Mutating a minibinder against MraZ

The target was the transcriptional regulator MraZ from Limisphaerales, possibly just one domain: MHTFGVMSNNGSEVYYLLEHRHTVDDKGRVSIPADWRAPEGQETTFFLILWDKGDQPPCLMGLPPSGMQELLRRLQSLSLSDSKAESLQRLLARSAKVTADKVGRIRLPAQLAKAANLGRDVVLKGMVFRFQIWNPEYYAQVEAKDLEQRDESHKLI

The starting binder had three helices and this sequence: SVLEEYMSVLSKKFEEFAKLYRAGDIEGADKVEEEMYDLFDEIGEYLDESEDAEAEAEADDEVYDEFEEAMEEFERMMREERERRRRRQ

In silico complex, binder last:
């Protein structure tokens, strides 16, 4: 006897903005910026993917559930026998779902943190609809290179 | 290896997801997607608890390019949604 209750598809979106410097505690936990968390009373969940592309240093790429959902839906448009689809499935099979605790910390899976060479200090870099977790020294290298290429890559945001 | 076993199960779930999605069985596809999320949770627990280095990076750059192409569409959809909410601004 209630209305539909669904008049809009525009729930609050989380925008992952700025750079945040945090420490990782002795249990491998790192605080998530308050602006990156789900609304109070809801669970904050991300998917962490080892990002070891080409000649840049490795990091962890973080996706919200909506990003992972869309990635999965778009992958179904590829031929499943295509080597590109197989390679993406391999990447995702080494990915982890993480959920923030009640104080807003996520536990970084030890093997992913090791693969990205994450120590006690990390940089959380927002990319608007996703984010990255960096070793700070690695991030400095990437940031310097990004500034050299800024004219081509970052004008459209 | 344990991660190869997870890959095999995930691959089967992805095939099932794709089949249901293409058939228009959205409710079924959503259920399989939830099962895949549970699998990612299991993988996360394994990667957190393992003492062996199983998360070796060996993906070719092509996989990251395919990921980025999918994400470009995701980001475009999110920008269009934001512009739609702004309306006159």
């Amino acid at each position: 006897m209630h209305t539909f209750g669904v008049m809009s598809n525009n729930g609050s979106e989380v925008y992952y903005l700025l750079e945040h410097r945090h420490t990782v505690d002795d249990k491998g936990r790192v605080s998530i910026p308050a602006d990156w968390r789900a609304p109070e009373g809801q669970e904050t969940t991300f998917f962490l993917i080892l990002w070891d592309k080409g000649d840049q240093p490795p990091c962890l790429m973080g996706l919200p559930p909506s990003g992972m959902q869309e990635l999965l839906r778009r992958l179904q448009s590829l031929s499943l026998s295509d080597s590109k689809a197989e390679s993406l499935q391999r990447l995702l099979a080494r990915s982890a779902k993480v959920t923030a605790d009640k104080v807003g910390r996520i536990r970084l899976p030890a093997q992913l943190a090791k693969a990205a060479n994450l120590g006690r200090d990390v940089v959380l870099k927002g990319m608007v609809f996703r984010f990255q977790i960096w070793n700070p020294e690695y991030y400095a290298q990437v940031e310097a290179k990004d500034l050299e290429q800024r004219d081509e890559s970052h004008k459209l945001i | 290896s344990v991660l190869e076993e997870y890959m095999s199960v995930l691959s089967k779930k992805f095939e099932e997801f794709a089949k249901l999605y293409r058939a228009g069985d959205i409710e079924g596809a959503d259920k399989v997607e939830e099962e895949m999320y549970d699998l990612f949770d299991e993988i996360g627990e394994y990667l957190d608890e393992s003492e062996d280095a199983e998360a070796e990076a060996e993906a070719d750059d092509e996989v990251y390019d395919e990921f980025e192409e999918a994400m470009e569409e995701f980001e475009r959809m999110m920008r269009e949604e934001r512009e739609r909410r702004r309306r006159r601004q």

The site was largely helical, with nonpolar target residues such as F47, W51, L71 and L92 bordered by the basic K53, R94 and R130. All structures were computed, and every binding verdict came from a predicted interface score rather than a measurement. Each round mutated the baseline, the best design so far.

Round 1 changed Y to P at position 21, which lay against target R73 and Q76, and E to R at position 81, which had no steady partner. The variant scored far below the baseline. It could not be placed confidently, perhaps because proline disrupted helix 1.

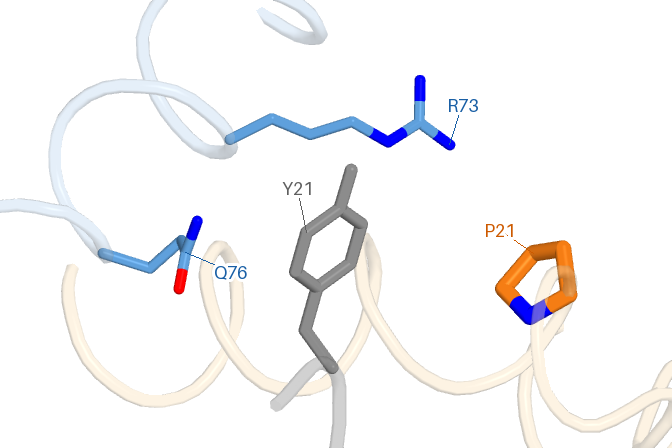
Y to P at position 21, overlaid on the earlier pose near target R73 and Q76, with the old side chain gray, the new orange and the target blue. These views use one predicted model apiece and draw its polar contacts as dashes; only those that persist from model to model count as bonds in the text.

Round 2 changed A to I at loop position 57, beside target D52, and D to N at position 65, salt-bridged to target K53. The result was a much poorer predicted binder. Its placement was uncertain, and neutralizing the aspartate may have contributed.

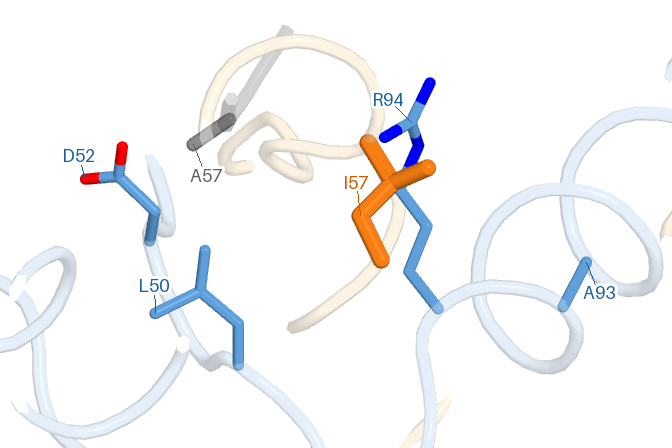
A to I at position 57, overlaid on the earlier pose near target L50, D52, A93 and R94.

Round 3 changed E to P at loop position 54, which grazed target R94 and Q111, and M to E at position 78, which touched target E13 and F129. The pair was predicted to boost binding and was kept. P54 settled against both its neighbors, possibly stiffening the loop, while E78 retained F129.

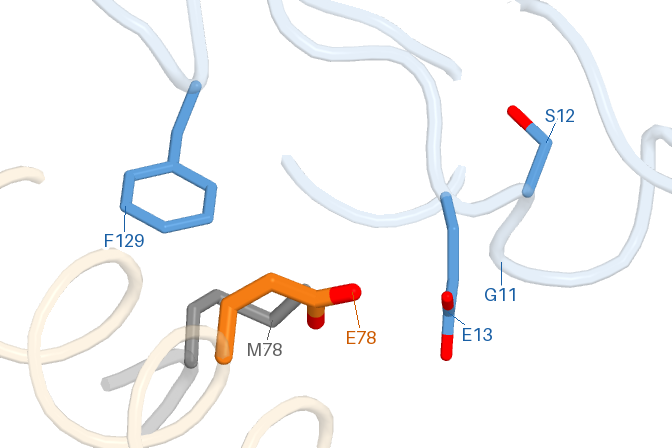
M to E at position 78, with target G11, S12, E13 and F129.

Round 4 changed I to V at position 43, barely reaching target A93 and S95, and E to I at position 75, which met target F129 and paired with R130. By the model, binding became far less likely. No reliable pose emerged; isoleucine's inability to form the salt bridge was one plausible cause.

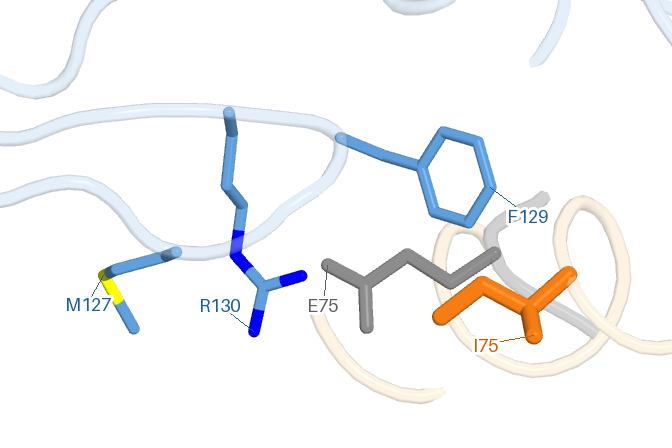
E to I at position 75, with target M127, F129 and R130.

Round 5 changed F to L at position 67, set against target I49, W51, L71 and L91, and R to F at position 82, which touched target E13, Y15 and F129 and hydrogen-bonded to the V14 backbone. This design scored above the baseline and replaced it. L67 contacted target W51, L71, L75 and L88, perhaps fitting this greasy patch better than a rigid ring. F82 kept only Y15.

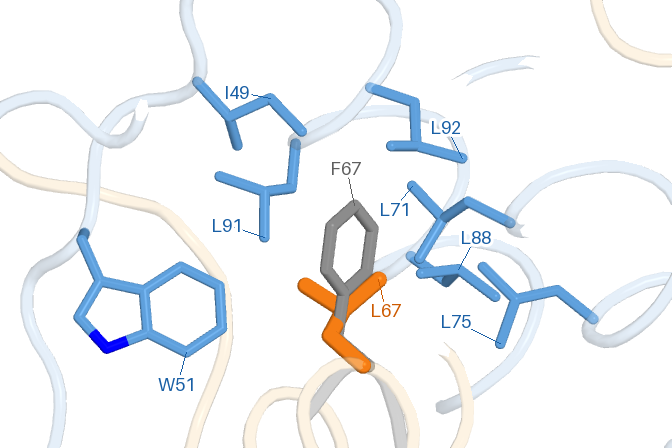
F to L at position 67, with target I49, W51, L71, L75, L88, L91 and L92.

Round 6 changed Y to G at position 37, A to L at 57 and F to H at 74. The tyrosine had rested on target F47, M68 and L72, the alanine on L50, and the phenylalanine on P64, S66, G67, E70 and F129. A better predicted binder resulted and became the baseline. H74 hydrogen-bonded to target S66, L57 added target R94, and G37 merely brushed target K97. The pose shifted, bringing binder M7 onto target L75 and L92, possibly because removing the tyrosine made room.

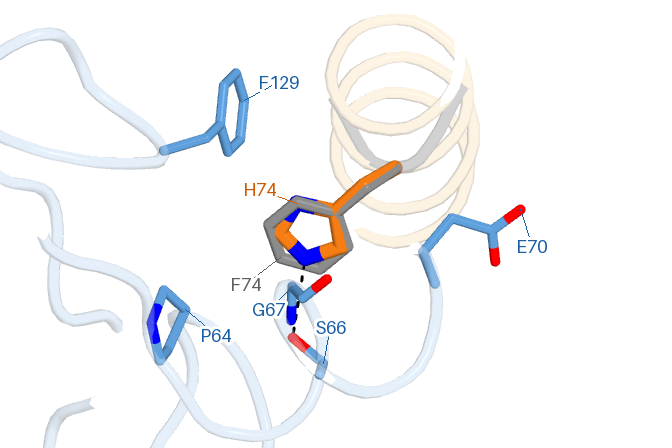
F to H at position 74, with target P64, S66, G67, E70 and F129.

Round 7 changed E to W at position 15, I to L at 43, L to M at 57 and F to Y at 82. The glutamate had bonded to target Q69 and R73, the isoleucine touched A93, the leucine touched L50 and R94, and the phenylalanine grazed E13 and Y15. The set was predicted to diminish binding sharply. In a shifted pose, L43 and Y82 changed little, but W15 and M57 found no steady partners, a likely cost.

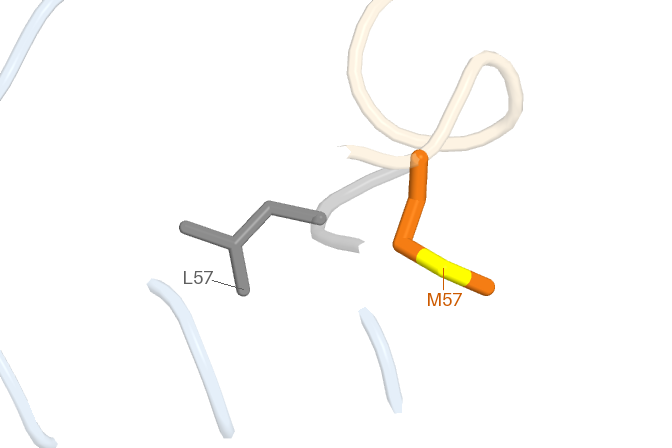
L to M at position 57, with the old binder overlaid on the new pose.

Round 8 changed A to V at position 59, just reaching target L91, Y to F at 64, and H to F at 74, the partner of target S66. Y64 had nestled among target W51, D52, K53 and L91, hydrogen-bonding to the L50 and D52 backbone. The variant scored far below the baseline. V59 had no steady contact, and both phenylalanines packed without the former hydrogen bonds, suggesting that packing alone was insufficient.

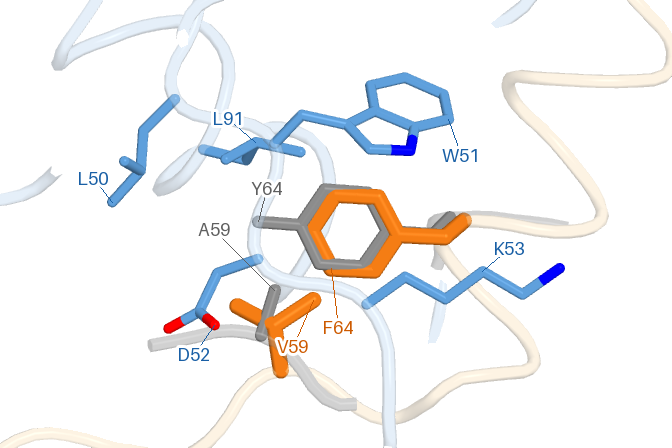
Y to F at position 64 and A to V at 59, with target L50, W51, D52, K53 and L91.

Round 9 changed G to F at position 37, near target K97, and H to F at 74, bonded to target S66. The model rated this design less likely to bind. F37 reached target F47, M68 and L72, but the pose moved and binder M7 left L75 and L92. Bulk at 37 apparently opposed the newer arrangement.

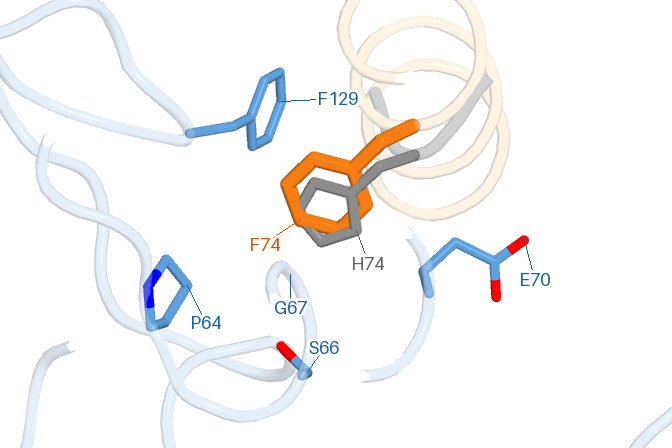
H to F at position 74, with target P64, S66, G67, E70 and F129.

Round 10 changed S to G at position 11, against target Q76, and again H to F at 74, beside target S66. This gave a poorer predicted binder. G11 only skimmed target L72 and Q76 and may have loosened its helix, while F74 lacked the hydrogen bond.

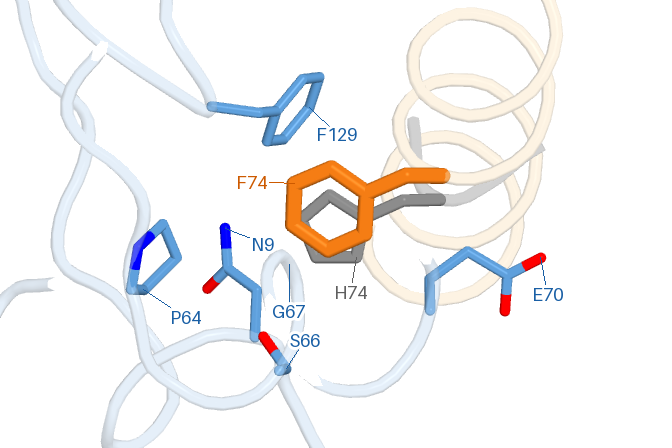
H to F at position 74, with target N9, P64, S66, G67, E70 and F129.

Round 11 changed D to N at position 30, which had no steady partner, E to L at 33, which hydrogen-bonded to target T45 and touched K97 near the like-charged E43, and G to F at 37, also near K97. Predicted binding diminished greatly. N30 bonded to target Q69, L33 met Q69 and L72, and F37 met F47 and M68. As in round 9, however, the pose shifted and binder M7 lost L75 and L92, again implicating the ring at 37.

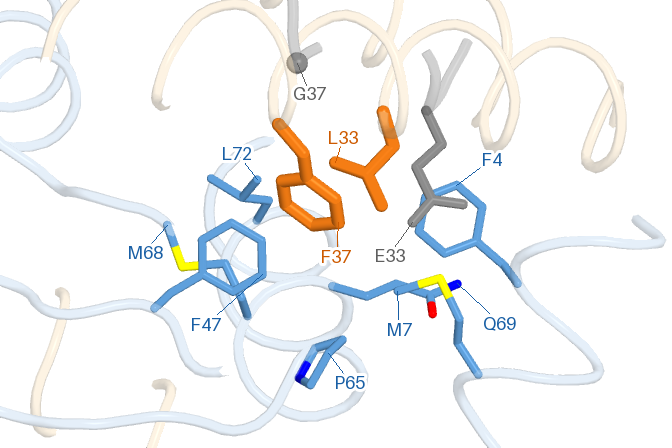
E to L at position 33 and G to F at 37, with the old binder overlaid on the new pose near target F47, M68, Q69 and L72.

Round 12 changed S to T at position 8, R to W at 22, L to K at 47 and R to Y at 85. S8 had grazed target Q76 and L47 had leaned on target A93 and R94; neither arginine had a steady partner. The design was far less likely to bind, by the model. Without a dependable pose the cause was unclear, though lysine might have repelled R94.

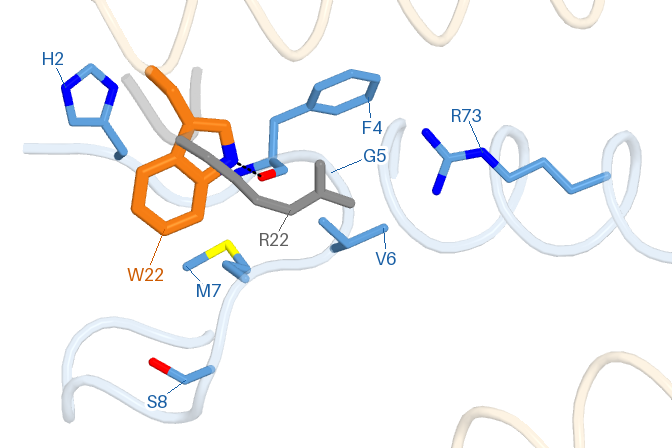
R to W at position 22, with target H2, F4 through S8, and R73.

Round 13 combined D to N at position 30, free of steady contacts, with H to F at 74, bonded to target S66. It scored below the baseline. N30 also engaged nothing, so F74 was the likelier cause: it packed broadly but could not bond to S66. Binder E15 also lost target Q69 and R73.

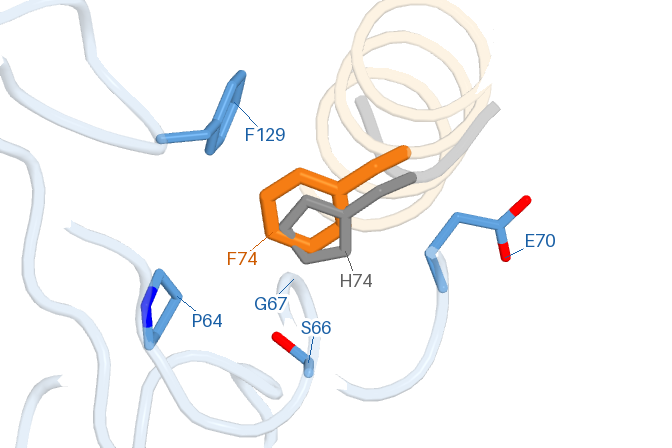
H to F at position 74, beside target P64, S66, G67, E70 and F129.

Round 14 changed L to Y at position 3, against target Q89 and R90, and D to N at 48, salt-bridged to target R94. The variant was a far poorer predicted binder. Its pose was unresolved; either the added bulk or the lost charge could have been responsible.

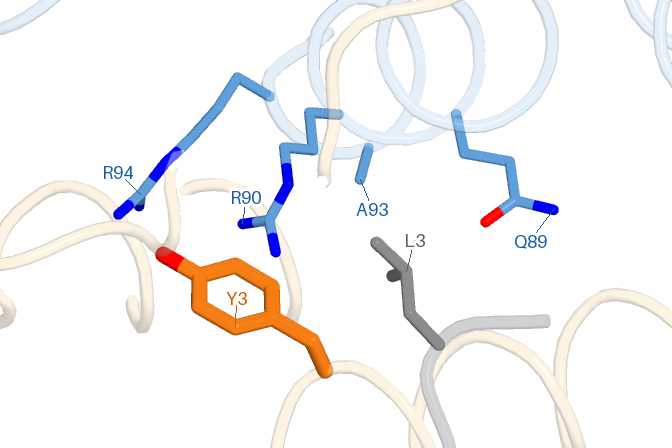
L to Y at position 3, overlaid on the earlier pose near target Q89, R90, A93 and R94.

Round 15 changed E to P at position 4, F to L at 40, E to D at 75 and R to K at 85. The first three had touched target L80, F47 with S95, and F129 with R130, respectively; R85 had no steady partner. Together they were predicted to boost binding and were carried forward. P4 added target Q89, L40 and D75 preserved their contacts, and K85 formed a salt bridge with target E13. That pairing may have helped, although no mutation was tested alone.

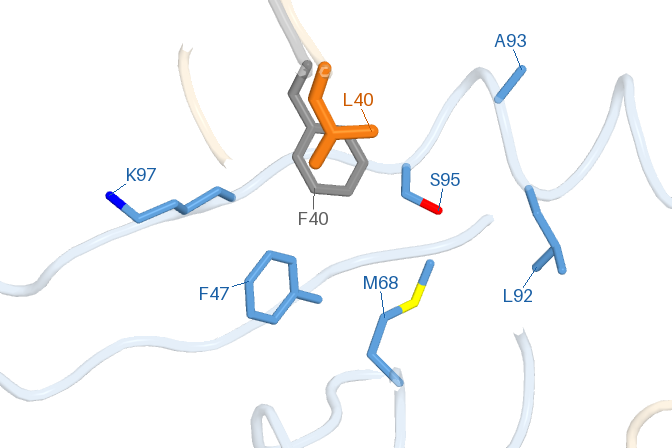
F to L at position 40, with target F47, M68, L92, A93, S95 and K97.

Round 16 changed Y to L at position 21, now against target F4 and N10, and L to I at 57, against target L50 and R94. It scored about level with the baseline, which stayed. L21 lost steady contact and I57 barely reached L50, suggesting that those contacts were dispensable.

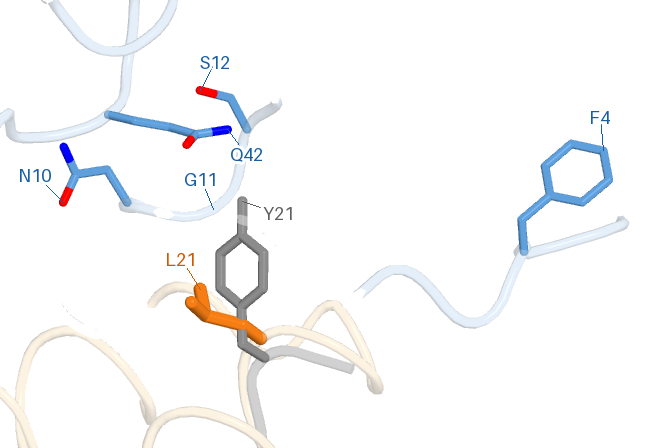
Y to L at position 21, with target F4, N10, G11, S12 and Q42.

The best design, from round 15, scored far above the start and had a confidently predicted interface: SVLPEYMSVLSKKFEEFAKLYRAGDIEGADKVEEEMGDLLDEIGEYLDESEDAPAELEADDEVYDELEEAMEEHDRMEREEFERKRRRQ

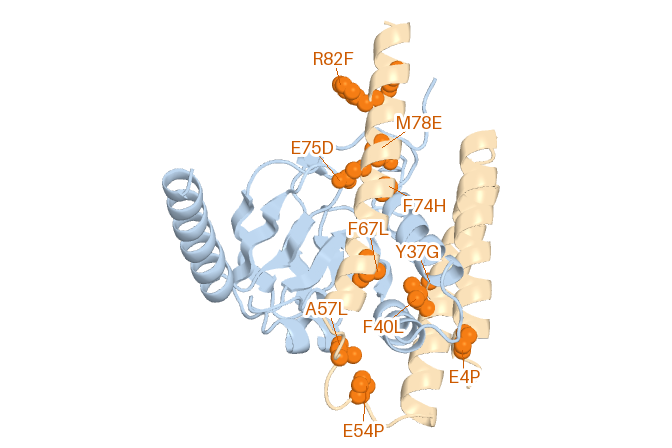
The final complex, target pale blue and binder pale orange, with side chains that differ from the start as orange spheres.

Although mutations always came in groups, the predictions favored a nonpolar center: binder M7 against target L75 and L92, F14 against M68 and L72, L40 against F47, and L67 and M71 against W51 and L71. They also favored hydrogen-bonding rings, with binder Y64 reaching the target's L50 and D52 backbone and H74 reaching S66. Around these, the preferred design placed acids at 15, 48, 65 and 75, facing target R73, R94, K53 and R130, and lysine at 85, facing E13. By the model, the things to avoid were removing those acids, phenylalanine at 64 or 74, a bulky ring at 37 and proline at 21.